# A nanobody against a HEPN domain-containing protein

An aspartate on a helix marked the centre of this site, within reach of both CDR1 and CDR3 of the starting nanobody. The target was a HEPN domain-containing protein from Pseudomonadota. All structures and binding outcomes here were predicted by computation, and none was measured experimentally.

Target: MQDAKLESLSPESRFDLAYNAAHALSLAALRQCGYRSDNRYLVFQCLKHTLGLPPQKWRVLDQAHRKRNLAEYEGFIDVDESLLSSLIRVTDEINALVEAMP

Starting nanobody: DVQLQASGGGSVQAGGSLRLSCVASQNISDFSAMGWYRQVPGSQRERVALIVDERIYYAGSVEGRFTISRDNAKNSIYLQMNNLKPEDSAVYYCRAWLFGSYWGQGTQVTVSS

Numbering runs sequentially along each chain, without an antibody scheme. The aspartate was target D92, on a helical face running from I88 to A100. Each variant was compared with the template, the best design up to that point.

## CDR1 and CDR3 along the helix

The edits S29F and F31L, both in CDR1, left predicted affinity about level, and the template stayed. The backbone hydrogen bond to target R89 passed from binder position 31 to 29, while binder S32 traded target R89 and D92 for E93. Contacts seemed merely to have been redistributed.

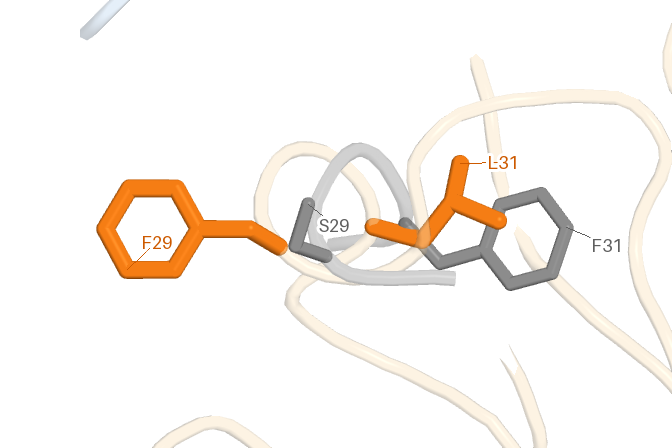
S29F and F31L, with old side chains gray and new ones orange; target residues, blue in these close-ups, are too distant to appear. In every panel, a dashed line is a polar contact in that particular model; the text goes by what most predictions agree on, which may be fewer bonds.

With W97Y and L98F in CDR3, predicted affinity fell. The tyrosine kept the tryptophan's packing against target D92, N95 and A96 and added a hydrogen bond to E99, while binder position 98 still only grazed D92. These contacts did not explain the loss.

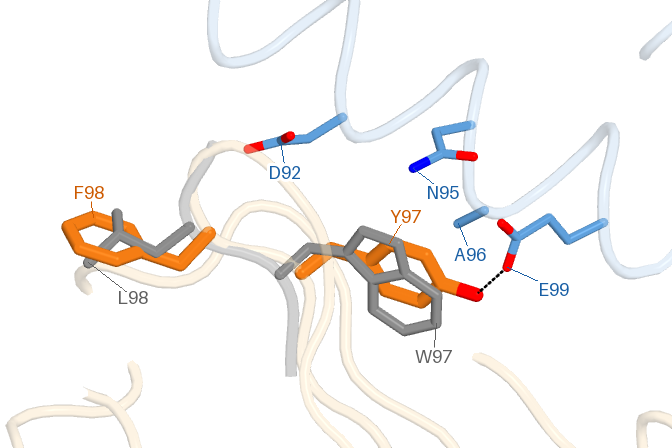
W97Y and L98F beside target D92, N95, A96 and E99.

## CDR2 and its neighbouring loops

S29Y in CDR1 with R55L in CDR2 came out behind in the prediction. Binder Y29 gained a backbone hydrogen bond to target R89, but leucine could not reproduce the arginine's hydrogen bond to the backbone of target G52. Packing against target P54 also went, as did that of binder W97 against target N95.

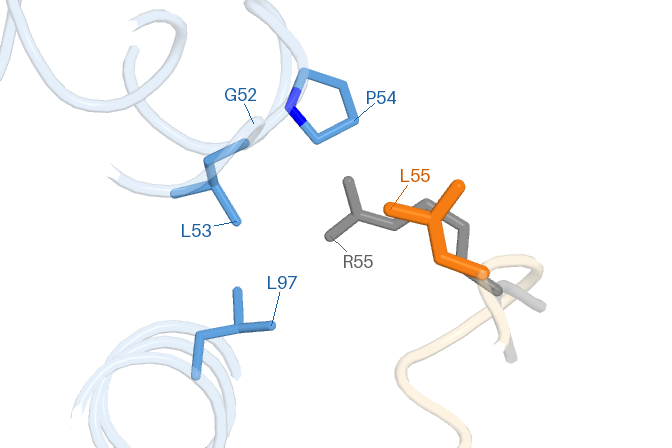
R55L near target G52, L53, P54 and L97.

Pairing R55N with R95T in CDR3 brought a large predicted loss, and the model could not place the nanobody reliably. In the template, binder R55 reached the target's G52 loop and binder R95 formed a salt bridge with target E99. Both replacements were shorter and uncharged, so either could have been responsible.

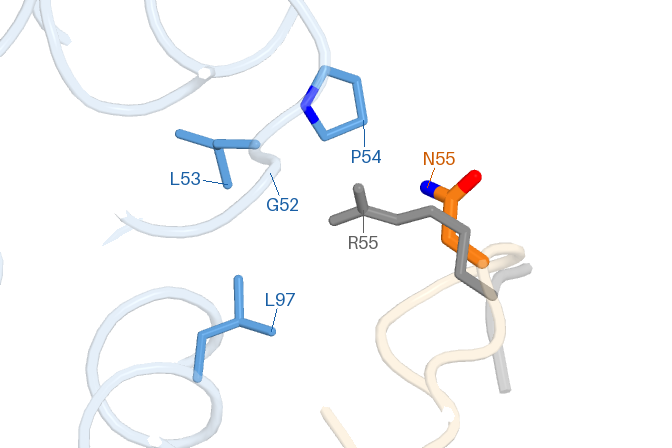
R55N with target G52, L53, P54 and L97.

M34T in CDR1 and Y57F in CDR2 gave a better predicted binder, which became the template. Binder position 34 had no persistent target contact either way, and F57 lay against target L97 as the tyrosine had, suggesting that the hydroxyl was dispensable. Binder R47, in the framework, gained a hydrogen bond to the backbone of target A100, and binder R55 gained one to that of target L51 while leaving P54. Neither edit could be credited alone.

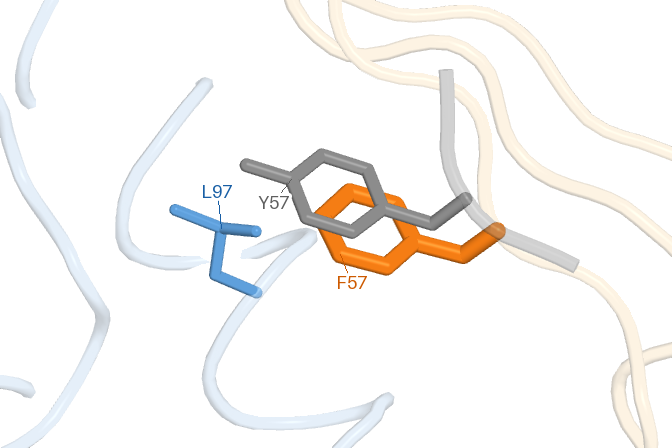
Y57F against target L97.

## The aromatic, charged and small residues around D92

Predicted affinity fell sharply with R95H and F99V in CDR3, and no dependable complex emerged. Binder F99 had nestled among target L6, R14, A18 and I88, its backbone hydrogen-bonded to D92. Valine probably filled that space poorly, and histidine, shorter than arginine and mostly neutral, was an unlikely partner for target E99.

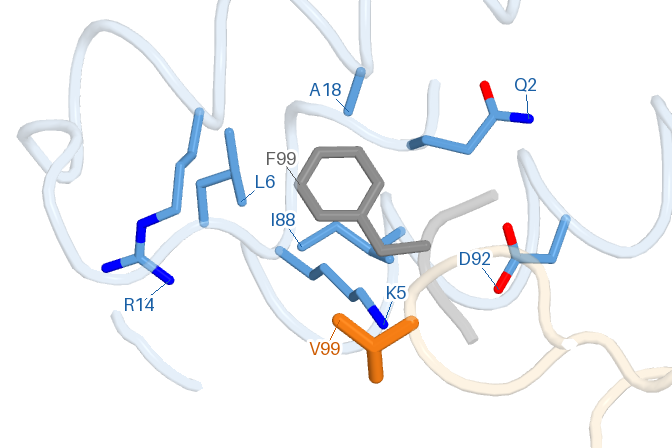
F99V among target L6, R14, A18, I88 and D92.

Together, F31L and S32Y were predicted to be harmful. Binder L31 lost hold of target R89. Y32 rested against target R89 and E93 but lacked the serine's hydrogen bond to D92, and binder G100 lost its backbone bond to that aspartate too. A bulky ring may have disturbed this close polar fit.

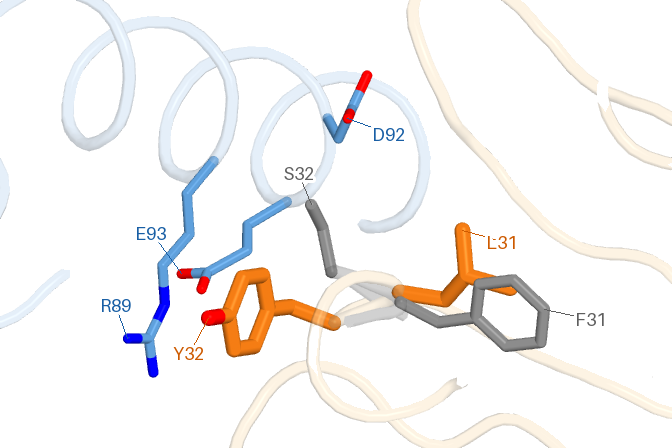
S32Y and F31L near target R89, D92 and E93.

The variant carrying F31M and R95L came out far behind in the prediction, with its placement unresolved. The template's backbone bond from position 31 to target R89 needed no particular side chain in principle, whereas leucine could never form a salt bridge with target E99. Losing that charge was the likelier cause.

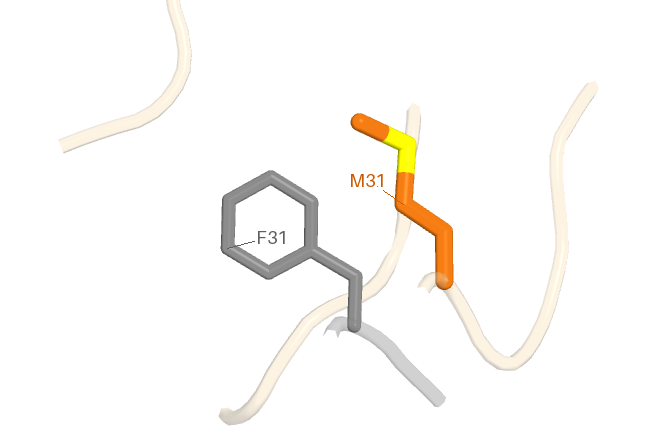
F31M, with no target residue near enough to draw.

R95N with L98F also made a much poorer predicted binder, again without a trustworthy pose. Binder L98 had only brushed target D92, and phenylalanine there had earlier allowed docking. Suspicion therefore fell on binder R95, whose every replacement coincided with an unresolved complex, although it was never edited alone.

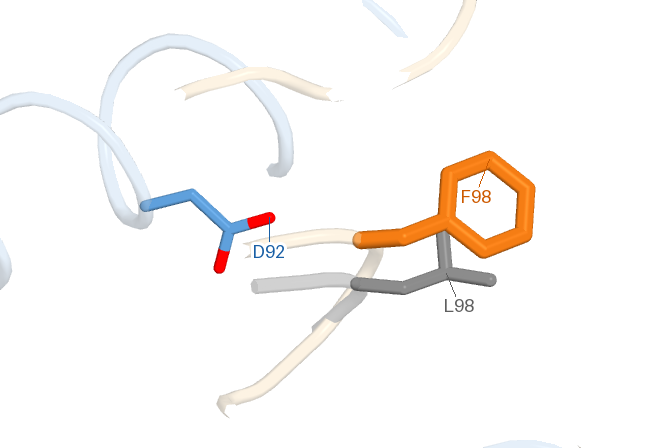
L98F beside target D92.

## CDR1 and the hydrophobic contacts of CDR2

Predicted affinity rose with F31L and F57L, and this variant became the template. Binder L31 kept the backbone hydrogen bond to target R89, and binder S29 added another. L57 only skimmed target L97 and A100, and binder R47 lost its hydrogen bond to the latter. The contacts gave no clear explanation, and since F31L had also appeared in a level variant and a poorer one, it could not take the credit.

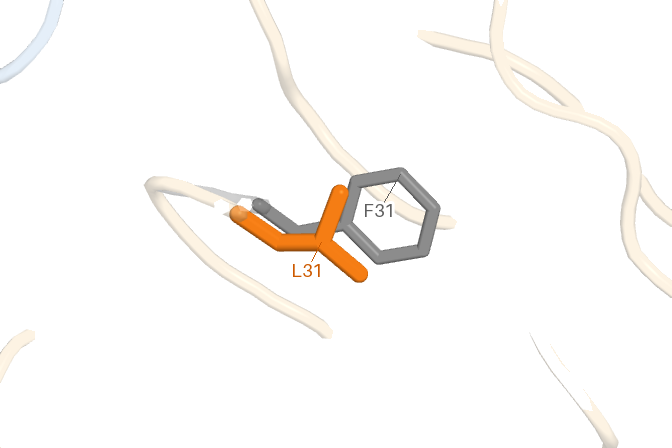
F31L, with no target residue close enough to be shown.

L31A and L50I produced a steep predicted loss. In CDR2, isoleucine met target A96 just as leucine had. In CDR1, binder positions 29 and 31 lost their backbone bonds to target R89, and S32 switched its hydrogen bond from target D92 to the R89 backbone. Alanine may have supported the loop less well, though a cost from the branched isoleucine remained possible.

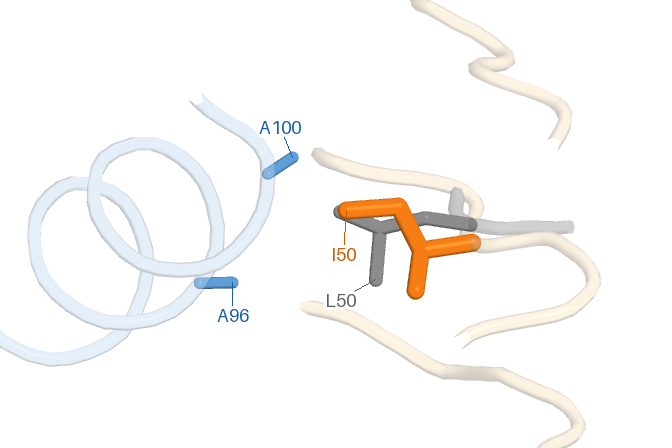
L50I next to target A96 and A100.

## Partners of D92 and the target's L51 loop

S32V with G100K in CDR3 was predicted to be very harmful, and the model settled on no convincing arrangement. Both original residues had hydrogen-bonded to target D92. Valine lacked the serine's hydroxyl, and lysine may have crowded the glycine's close backbone approach.

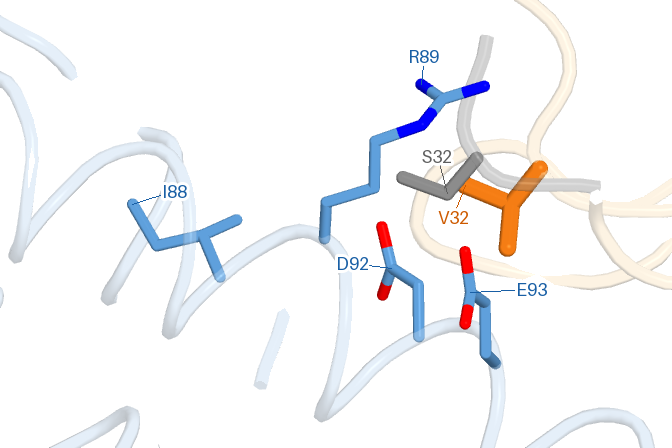
S32V near target I88, R89, D92 and E93.

Combining R55L and G100R sent predicted affinity far down. Binder L55 leaned on target L97 instead of bonding to the L51 backbone, and binder R100 formed a salt bridge with target D3 in place of the backbone bond to D92. The new contacts apparently did not make up for the old.

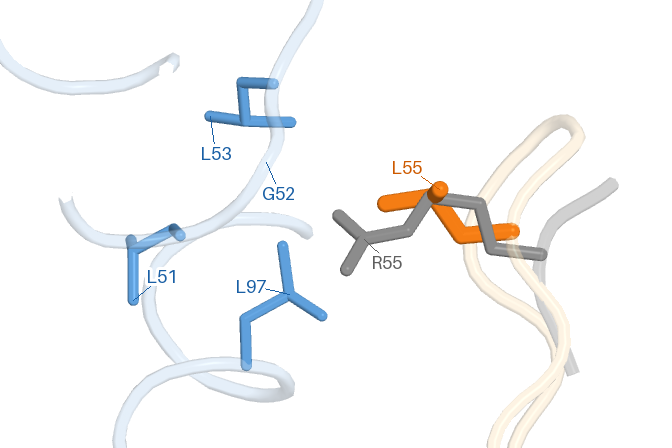
R55L with target L51, G52, L53 and L97.

For R55Y and F99H, the predicted loss was large. Binder Y55 lay against target P54 without bonding to L51. H99 kept target I88 and the backbone bond to D92 but left L6, R14, L17 and A18, suggesting that a smaller, polar ring suited this largely nonpolar pocket poorly. Binder S29 and S32 also loosened from target R89, while binder L50 gained contact with target L97.

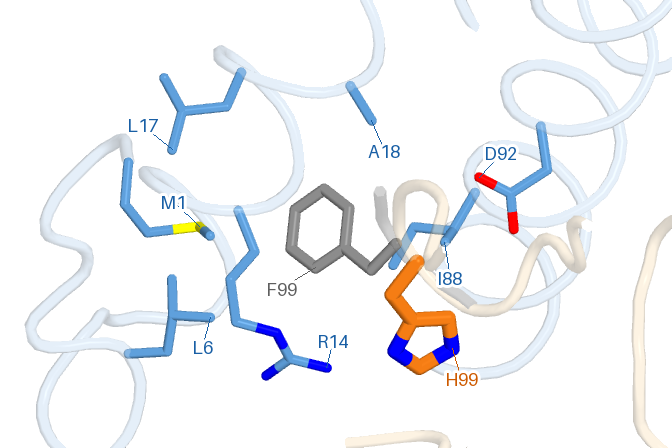
F99H among target L6, R14, L17, A18, I88 and D92.

S32P and R55E came out well behind in the prediction. Proline preserved the packing against target R89 and D92 but could not donate a hydrogen bond, and binder L31 lost its bond to R89. Binder E55 made no lasting contact, plausibly because a carboxylate cannot donate to backbone carbonyls as arginine can.

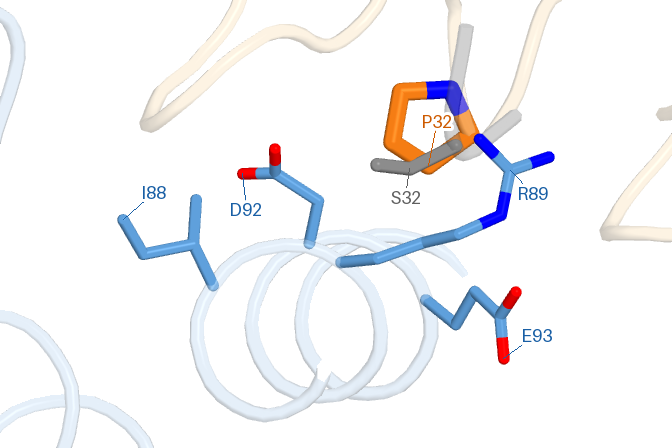
S32P beside target I88, R89, D92 and E93.

## The surface around target E93

L31Y and V52I yielded a far poorer predicted binder. Binder Y31 retained the backbone bond to target R89, and I52 in CDR2 added target A96 to the valine's contacts with E93 and L97. Nothing in these contacts accounted for the fall.

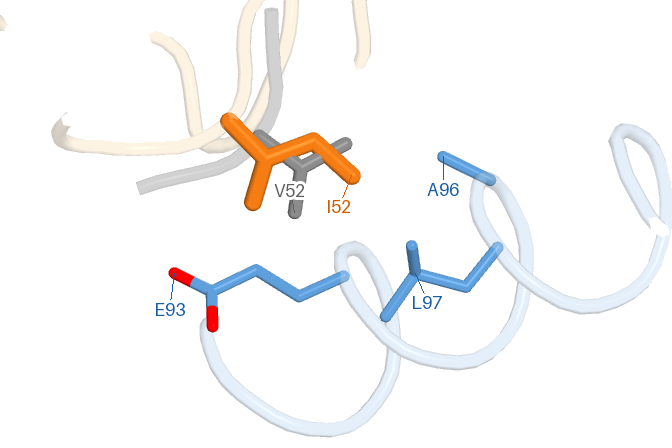
V52I against target E93, A96 and L97.

With A33E in CDR1 and D53V in CDR2, predicted affinity dropped steeply and the binding pose became uncertain. Binder A33 had only just reached target A96, so glutamate probably brought bulk and negative charge near an acidic helix face. Valine removed binder D53's possible repulsion with target E93, but also its salt bridge to target K57.

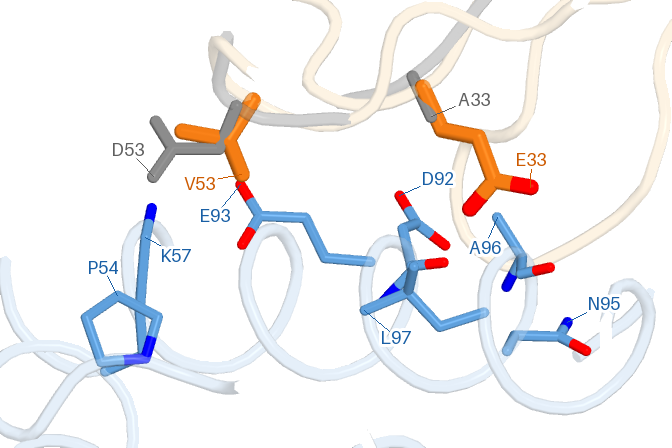
D53V and A33E laid onto the template's pose, with target K57, D92, E93, A96 and L97.

## What the site asks of a binder

The best design carried F31L, M34T and Y57L relative to the start. It came out far ahead of the starting nanobody in the prediction, with moderate confidence in its interface.

Final nanobody: DVQLQASGGGSVQAGGSLRLSCVASQNISDLSATGWYRQVPGSQRERVALIVDERILYAGSVEGRFTISRDNAKNSIYLQMNNLKPEDSAVYYCRAWLFGSYWGQGTQVTVSS

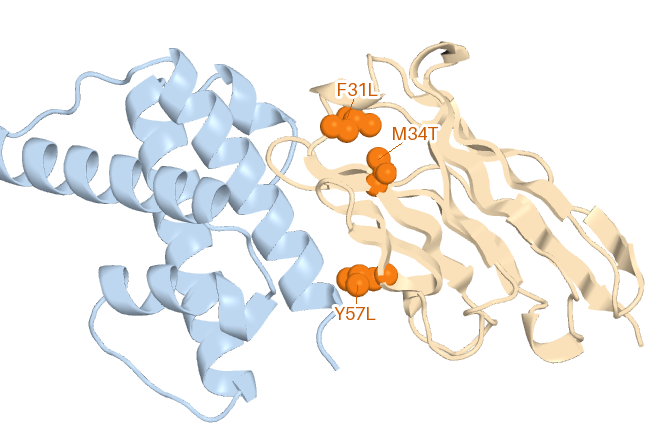
The final complex, with the target pale blue, the binder pale orange and side chains that differ from the start as orange spheres.

Because edits came in pairs, single-position preferences remained inferences. The predictions favored small partners for target D92, namely binder S32 with its hydroxyl and G100 with its exposed backbone. They favored the nonpolar ring of binder F99 in the pocket around target L6 and I88, and binder W97 over target A96. Binder R95 suited target E99, binder D53 suited target K57, and binder R55 supplied a long hydrogen-bond donor for the target's L51 loop. Binder L50 and V52 covered target A96 and L97, while the CDR1 backbone held target R89.

The predictions left room for change at binder positions 31, 34 and 57, whose side chains engaged the target lightly if at all. They disfavored variants that removed the salt bridges, enlarged the small residues facing target D92, or shrank the ring at binder position 99, even when new contacts appeared elsewhere.